User: The target is a UPF0033 domain-containing protein.

Target sequence: MSTEYTVTETLDVKGESCPMPVVKTKGTIDDLSEGDVLEVLATDSGSMSDLTGWAETTPGVELLDQEEDGDVFKHYVRKTE

Starting minibinder sequence: SPPSPAAIIAGIVAGFAEVVEADRPDLREAFIDVSADILARHPEIREPVFDALEREFGDRHPDAVERFKREVRAR

In silico complex, binder last:
């Protein structure tokens, strides 16, 4: 497995349900710098589609990858602006 | 599987509890934006969410509840 980026910050939202994984991802990204990469850790399976949809409709972010590691969903989001 | 209406309501109520006390006005803004988008896709639960927020937070955080309702209705 290879990565093309270095994680700047990890956001732990395990145990949280819709809408909080997306809410906290947005809030955290807004405070980061352009080029930063946020790792988001969630246990809500809805986070897979929610973060994909959010990233597709939100200027200034890019969803780089999504992984499932056991019961944990890992999302990698870059701030692009 | 998609979350039930009850799960969405409970999630928004729990999230409101968290963000209203955070020293993070940007997180409160994000919460309103994301919740408004959810409620636009589930209009049938908008009033139940408002009722639940009034019941749980109307005494302790009346301005925050009113702002949430106003902002969601504006979108």

Reply: Every structure and effect described here comes from a computed prediction of the interface, not from measurement.

User: What does Glu18→Phe/Val34→Ser do to the binder?

Reply: It is predicted to destabilize the complex, so the starting design remains the baseline. In binder helix 1, Glu18 forms a salt bridge with target Lys24, although it also lies near the negative target Glu16. Phe18 trades these charge interactions for packing against target Met20, Val23 and Lys24. In helix 2, Val34 rests on target Val22 and Val23, whereas the small, polar Ser34 only grazes the surface. The binder also shifts position, and either substitution could be responsible for the loss.

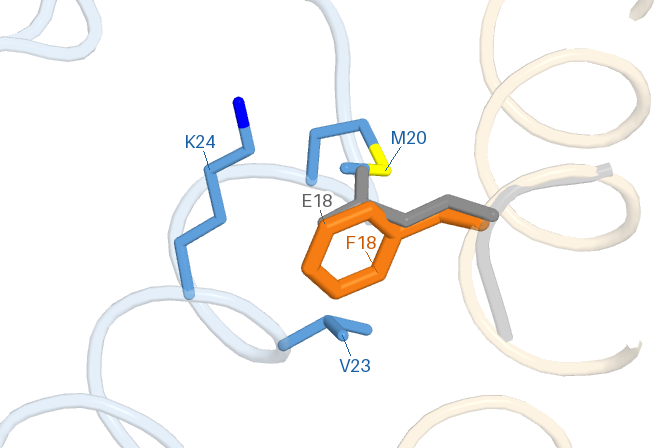
Binder Glu18→Phe near target Met20, Val23 and Lys24, with the old binder overlaid on the new pose, the old side chain gray, the new one orange and target residues blue. In every panel, a dashed line is a polar contact in that particular model; the description keeps to bonds found in a majority of the models.

User: What about Gly11→Val?

Reply: That brings a large predicted loss. Binder Gly11, in helix 1, lightly brushes target Cys18 and Pro19. With valine there is no reliable placement of the binder, so its new contacts are unknown. Glycine has no side chain, and a branched one probably does not fit where the helix approaches this target loop.

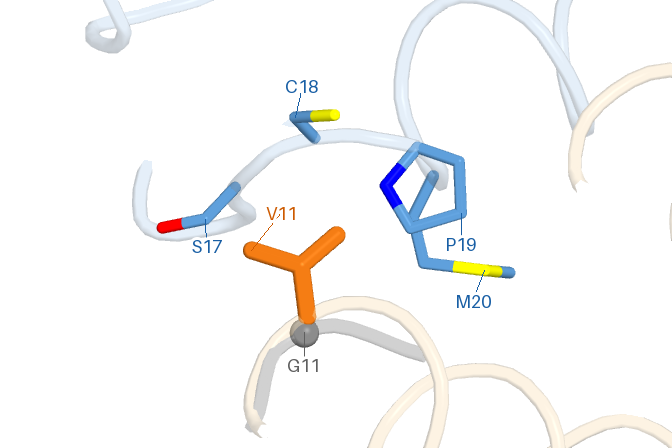
Binder Gly11→Val, overlaid on the earlier pose, with target Ser17, Cys18, Pro19 and Met20.

User: How does Ala30→Pro/Asp37→Ser fare?

Reply: It comes out ahead in the prediction and becomes the baseline. Both positions are in binder helix 2. Ala30 contacts target Lys26, and Pro30 keeps that contact while reaching target Gly27, whose lack of a side chain may leave room for the compact ring. Neither aspartate nor serine at binder position 37 has a consistent target contact here. The added packing is a plausible explanation, but the two effects cannot be separated.

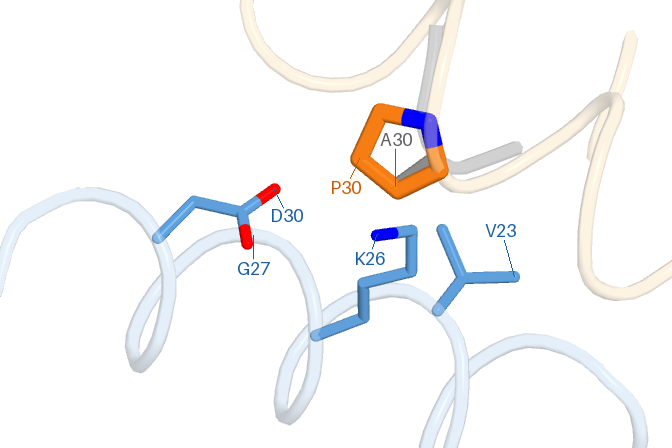
Binder Ala30→Pro with target Val23, Lys26, Gly27 and Asp30.

User: And Glu18→Asp on that baseline?

Reply: Predicted affinity falls, so binder Glu18 stays. Aspartate has the same charge but is one methylene shorter. It loses the salt bridge to target Lys24 and finds no other regular partner. It is also no longer near target Glu16, which suggests that reaching the lysine is worth more than escaping that repulsion.

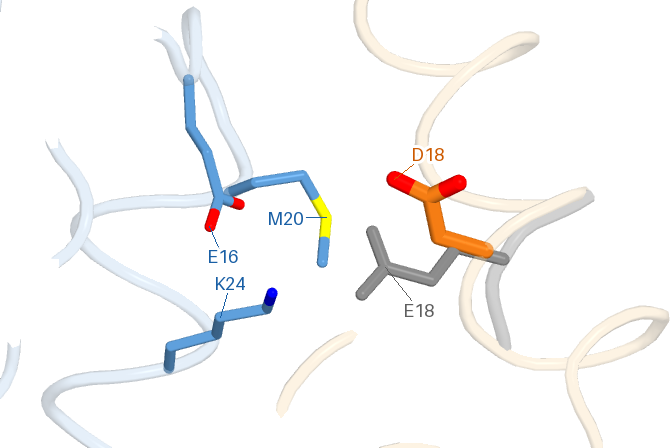
Binder Glu18→Asp with target Glu16, Met20 and Lys24.

User: What happens with Pro48→Asp?

Reply: The prediction is essentially unchanged, and the substitution is not kept. Position 48 lies in binder helix 3, where neither residue engages the target, so the new charge seems to have nothing to act on.

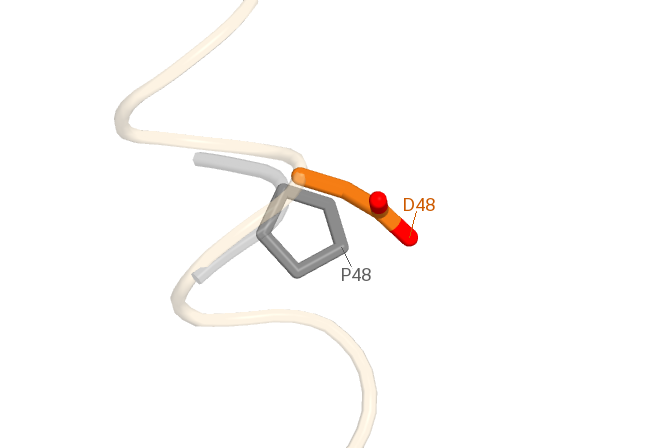
Binder Pro48→Asp, with no target residue close enough to show.

User: How about Pro30→Trp/Val34→Trp/Ser35→Tyr?

Reply: This design is computed to be strongly unfavorable and is dropped. All three aromatic residues in binder helix 2 find contacts. Trp30 lies against target Val22, Val23, Lys26 and Trp54, but lacks proline's contact with target Gly27. Trp34 meets target Trp54 in place of the two valines, and Tyr35 leans on target Pro19, which serine only skims. However, the binder moves, and its Glu18 loses the salt bridge to target Lys24. The combined bulk probably prevents the helix from seating as before.

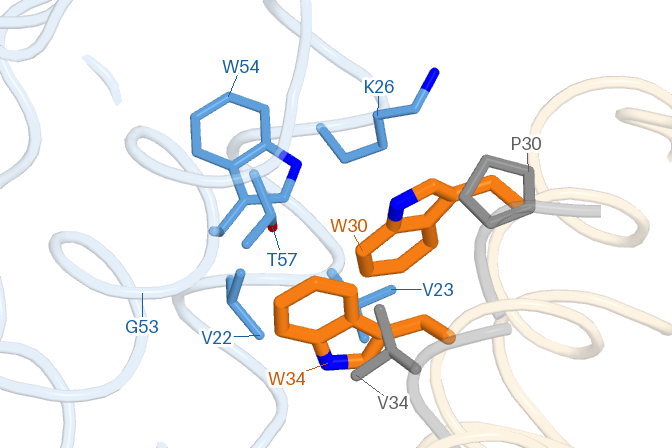
Binder Pro30→Trp/Val34→Trp with target Val22, Val23, Lys26 and Trp54, the old binder overlaid on the new pose.

User: What does Pro3→Arg/Ile38→Met/Glu44→Gly do?

Reply: It is predicted to stabilize the complex, and all three substitutions enter the baseline. In the binder's N-terminal loop, Pro3 has no lasting target contact. Arg3 lies along target Cys18, Gly46 and Asp50 and forms salt bridges with target Asp44 and Asp50, an acidic patch suited to a long, positive side chain. Met38 in helix 2 contacts target Pro19 as isoleucine does, and position 44 in binder helix 3 stays out of contact. Arg3 looks like the main contributor, though this design does not isolate it.

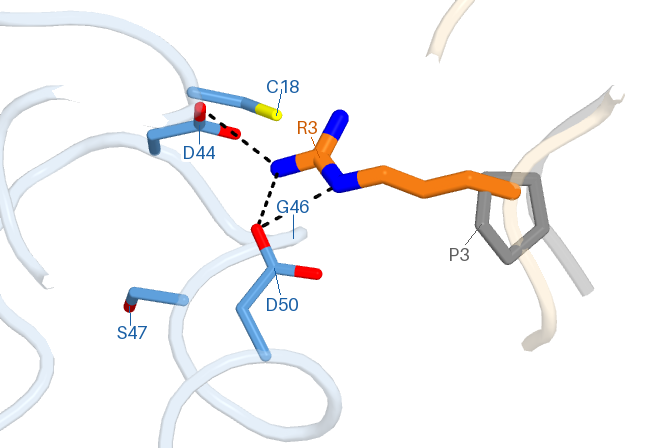
Binder Pro3→Arg with target Cys18, Asp44, Gly46 and Asp50, the old binder overlaid on the new pose.

User: What is the effect of Gly11→Ser/Glu21→Asp/Arg41→Asn?

Reply: It comes out behind in the prediction, leaving the baseline in place. Arg41 in binder helix 2 rests against target Gly53 and Thr57 and hydrogen-bonds to that glycine's backbone, while the shorter Asn41 hardly reaches the threonine. Binder Ser11 brushes target Cys18 and Pro19 much as glycine does, and position 21 in helix 1 has no regular partner either way. Binder Glu18 also loses its salt bridge. Shorter reach at 41 or crowding at 11 could explain the result.

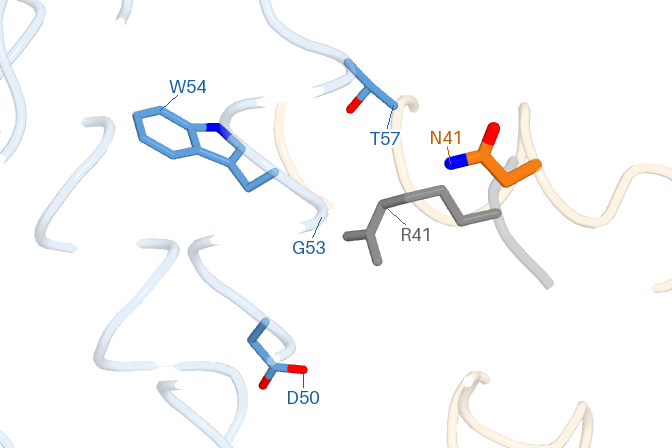
Binder Arg41→Asn with target Asp50, Gly53, Trp54 and Thr57.

User: And Gly15→Ala?

Reply: Predicted affinity rises, and Ala15 joins the baseline. Gly15 in binder helix 1 makes only faint contact with target Met20, whereas alanine's methyl group settles against both target Pro19 and Met20. It probably fills a small hydrophobic gap, and alanine also favors a helix more than glycine does. The gain comes despite binder Phe31 losing its contact with target Pro19.

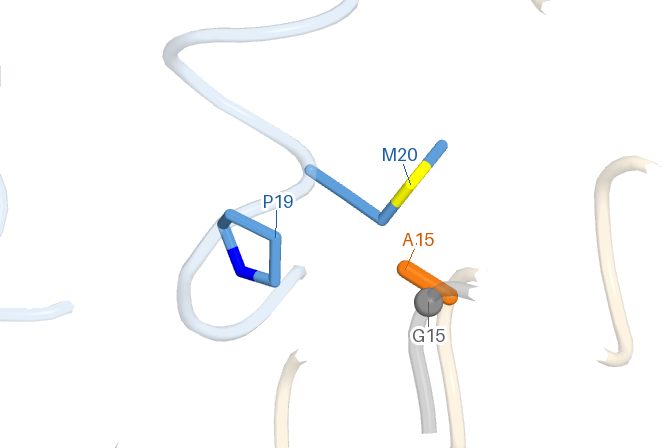
Binder Gly15→Ala with target Pro19 and Met20.

User: How does Arg3→Leu/Phe31→Ala compare?

Reply: It gives a large predicted loss, and neither substitution is kept. The uncharged binder Leu3 cannot form arginine's salt bridges to target Asp44 and Asp50, and only skims target Cys18 and Asp50. In helix 2, Phe31 covers target Val23, which Ala31 scarcely reaches. Charge pairing and hydrophobic packing are lost together, so their shares are unknown.

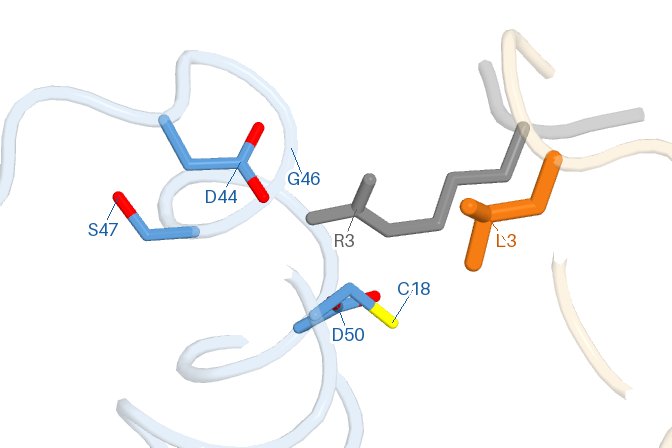
Binder Arg3→Leu with target Cys18, Asp44, Gly46 and Asp50.

User: What about Ala7→Glu/Arg67→Glu?

Reply: It is computed to be about neutral, so the baseline stands. Binder positions 7, in helix 1, and 67, in helix 4, have no persistent target contact before or after. That is probably why the added negative charge is tolerated.

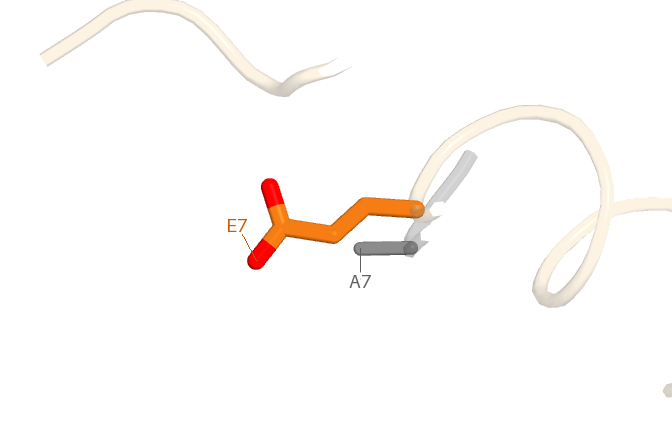
Binder Ala7→Glu, with no target residue near enough to show.

User: What happens with Arg3→Val/Glu18→Ile/Asp33→Thr?

Reply: Predicted affinity falls sharply, and the design is set aside. Binder Val3 loses arginine's hold on the acidic patch. Ile18 contacts target Met20 but gives up the salt bridge to target Lys24. In helix 2, Asp33 lies against target Lys26 and pairs with its charge, while Thr33 does neither. The binder shifts as well. These salt bridges seem to matter as a group, though the design cannot rank them.

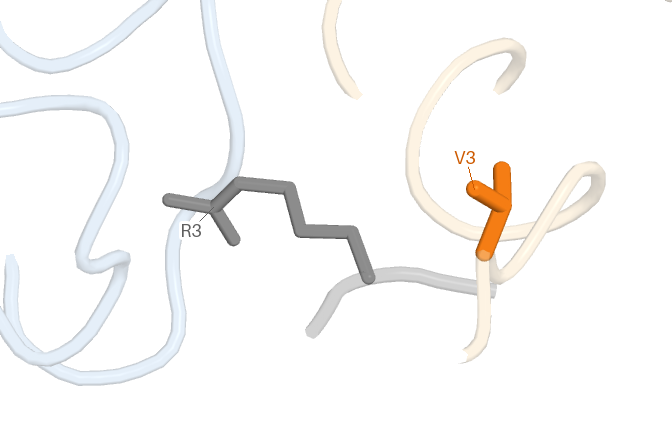
Binder Arg3→Val, with the old binder overlaid on the new pose and no target residue close enough to show.

User: And Gly11→Trp/Glu18→Phe/Ser37→Tyr?

Reply: It is predicted to destabilize the complex severely and is not carried forward. In the baseline, binder Gly11 sits by target Cys18 and Pro19, Glu18 pairs with target Lys24, and Ser37 now hydrogen-bonds to target Thr57. The variant has no dependable bound arrangement from which to read contacts. Since valine alone at binder position 11 has a similar effect, Trp11 is a likely cause, but the other substitutions may contribute.

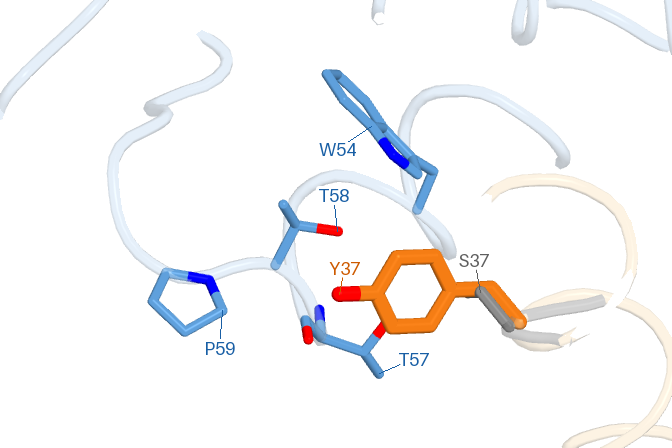
Binder Ser37→Tyr, overlaid on the earlier pose, with target Trp54, Thr57, Thr58 and Pro59.

User: What does Ser1→Glu do?

Reply: It is computed to be unfavorable, so serine stays. At the tip of the binder's N-terminal loop, Ser1 just grazes target Ser49, and Glu1 has no consistent contact. So small a change in contacts does not explain the result. Longer-range repulsion from the target's acidic patch is one possibility.

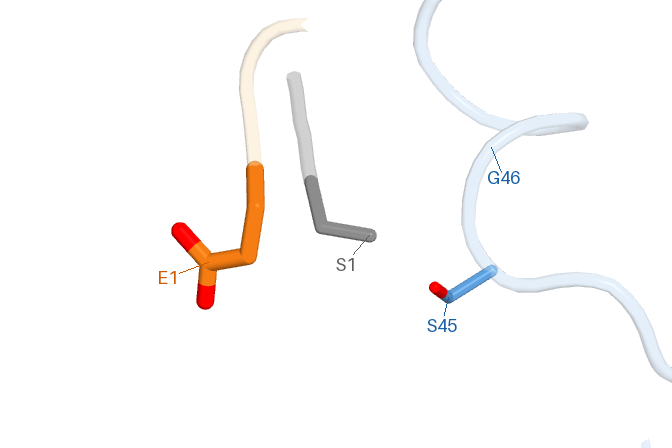
Binder Ser1→Glu with target Ser45 and Gly46.

User: How does Arg3→Gly/Gly11→Lys fare?

Reply: It comes out far behind in the prediction, and the baseline holds. Binder Gly3 loses all of arginine's target contacts. Lys11 presses on target Cys18 and Pro19, which glycine only brushes, and forms its own salt bridge with target Asp50. Meanwhile, binder Glu18 loses its pairing with target Lys24, and binder Met38 leaves target Cys18. The lysine apparently cannot make up for Arg3, and its bulk may add to the cost.

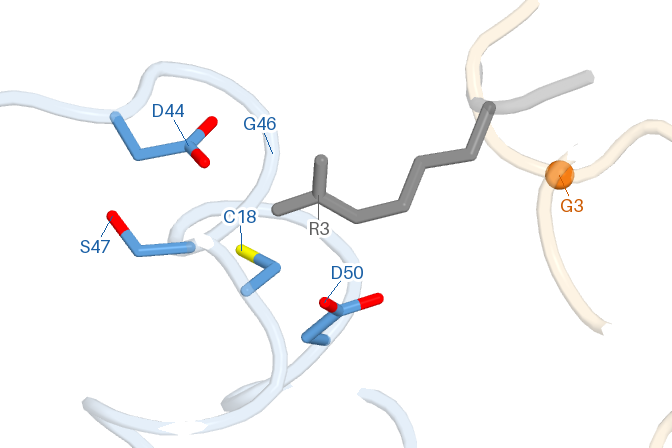
Binder Arg3→Gly with target Cys18, Asp44, Gly46 and Asp50.

User: What about Pro30→Tyr?

Reply: The predicted loss is large, so proline is retained. Binder Pro30 sits against target Val23, Lys26 and Gly27. Tyr30 leaves the glycine and extends to target Val22 and Trp54, and the binder changes position. Its Arg24 and Asp26 gain salt bridges with target Asp31 and Lys26, but Asp26 also nears the negative target Asp30, and Arg3 loses target Asp44 and Gly46. As with tryptophan here, a large ring seems to add local contacts at the expense of the overall fit.

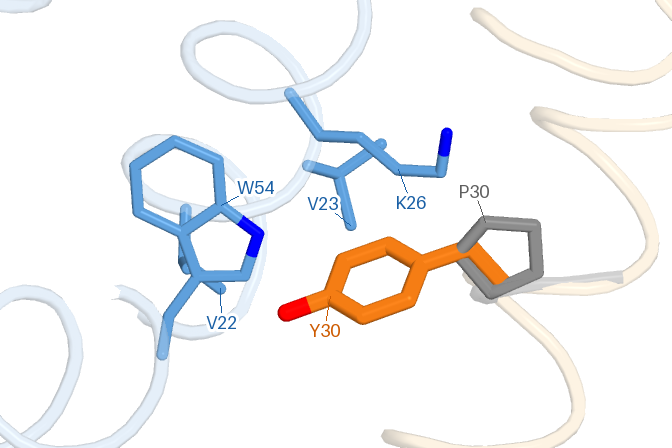
Binder Pro30→Tyr with target Val22, Val23, Lys26 and Trp54, the old binder overlaid on the new pose.

User: Which design is best overall?

Reply: The one carrying Pro3→Arg/Gly15→Ala/Ala30→Pro/Asp37→Ser/Ile38→Met/Glu44→Gly. It comes out far ahead of the start in the prediction, with a confidently modelled interface.

Its sequence: SPRSPAAIIAGIVAAFAEVVEADRPDLREPFIDVSASMLARHPGIREPVFDALEREFGDRHPDAVERFKREVRAR

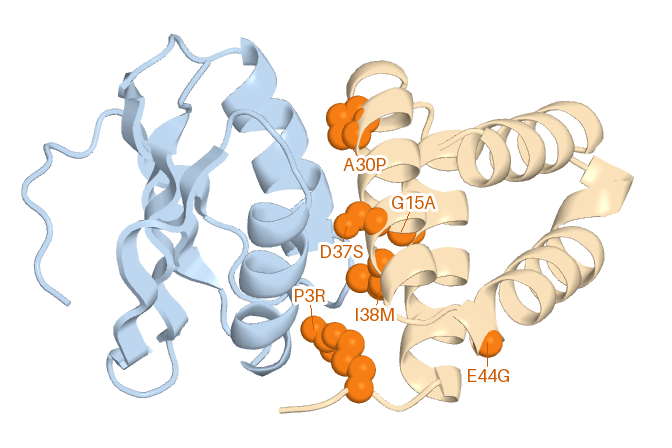
The whole final complex, with the target pale blue, the binder pale orange and side chains that differ from the start as orange spheres.

User: What does this target want from a binder?

Reply: The predictions favor a closely fitting hydrophobic center flanked by salt bridges. At the center, the binder's small Ala15 meets target Pro19 and Met20, and its compact Pro30 lies over target Gly27. Its nonpolar Leu27, Phe31 and Val34 gather around target Val23, while Met38 covers target Cys18 and Pro19, although none of these four is tested alone.

Around that center, the predictions favor charged side chains with enough reach: arginine at binder position 3 for target Asp44 and Asp50, and glutamate at 18 for target Lys24. Binder Asp33 pairs with target Lys26, Ser37 hydrogen-bonds to target Thr57, and Arg41 rests on target Gly53. Support for those three, as for Arg3, comes only from combined substitutions.

The predictions argue against replacing binder Gly11, placing a large aromatic ring at 30, shortening Glu18, removing the positive charge at 3 or putting glutamate at 1. They favor modest additions that preserve the binder's placement over bulky ones that gain contacts while displacing it.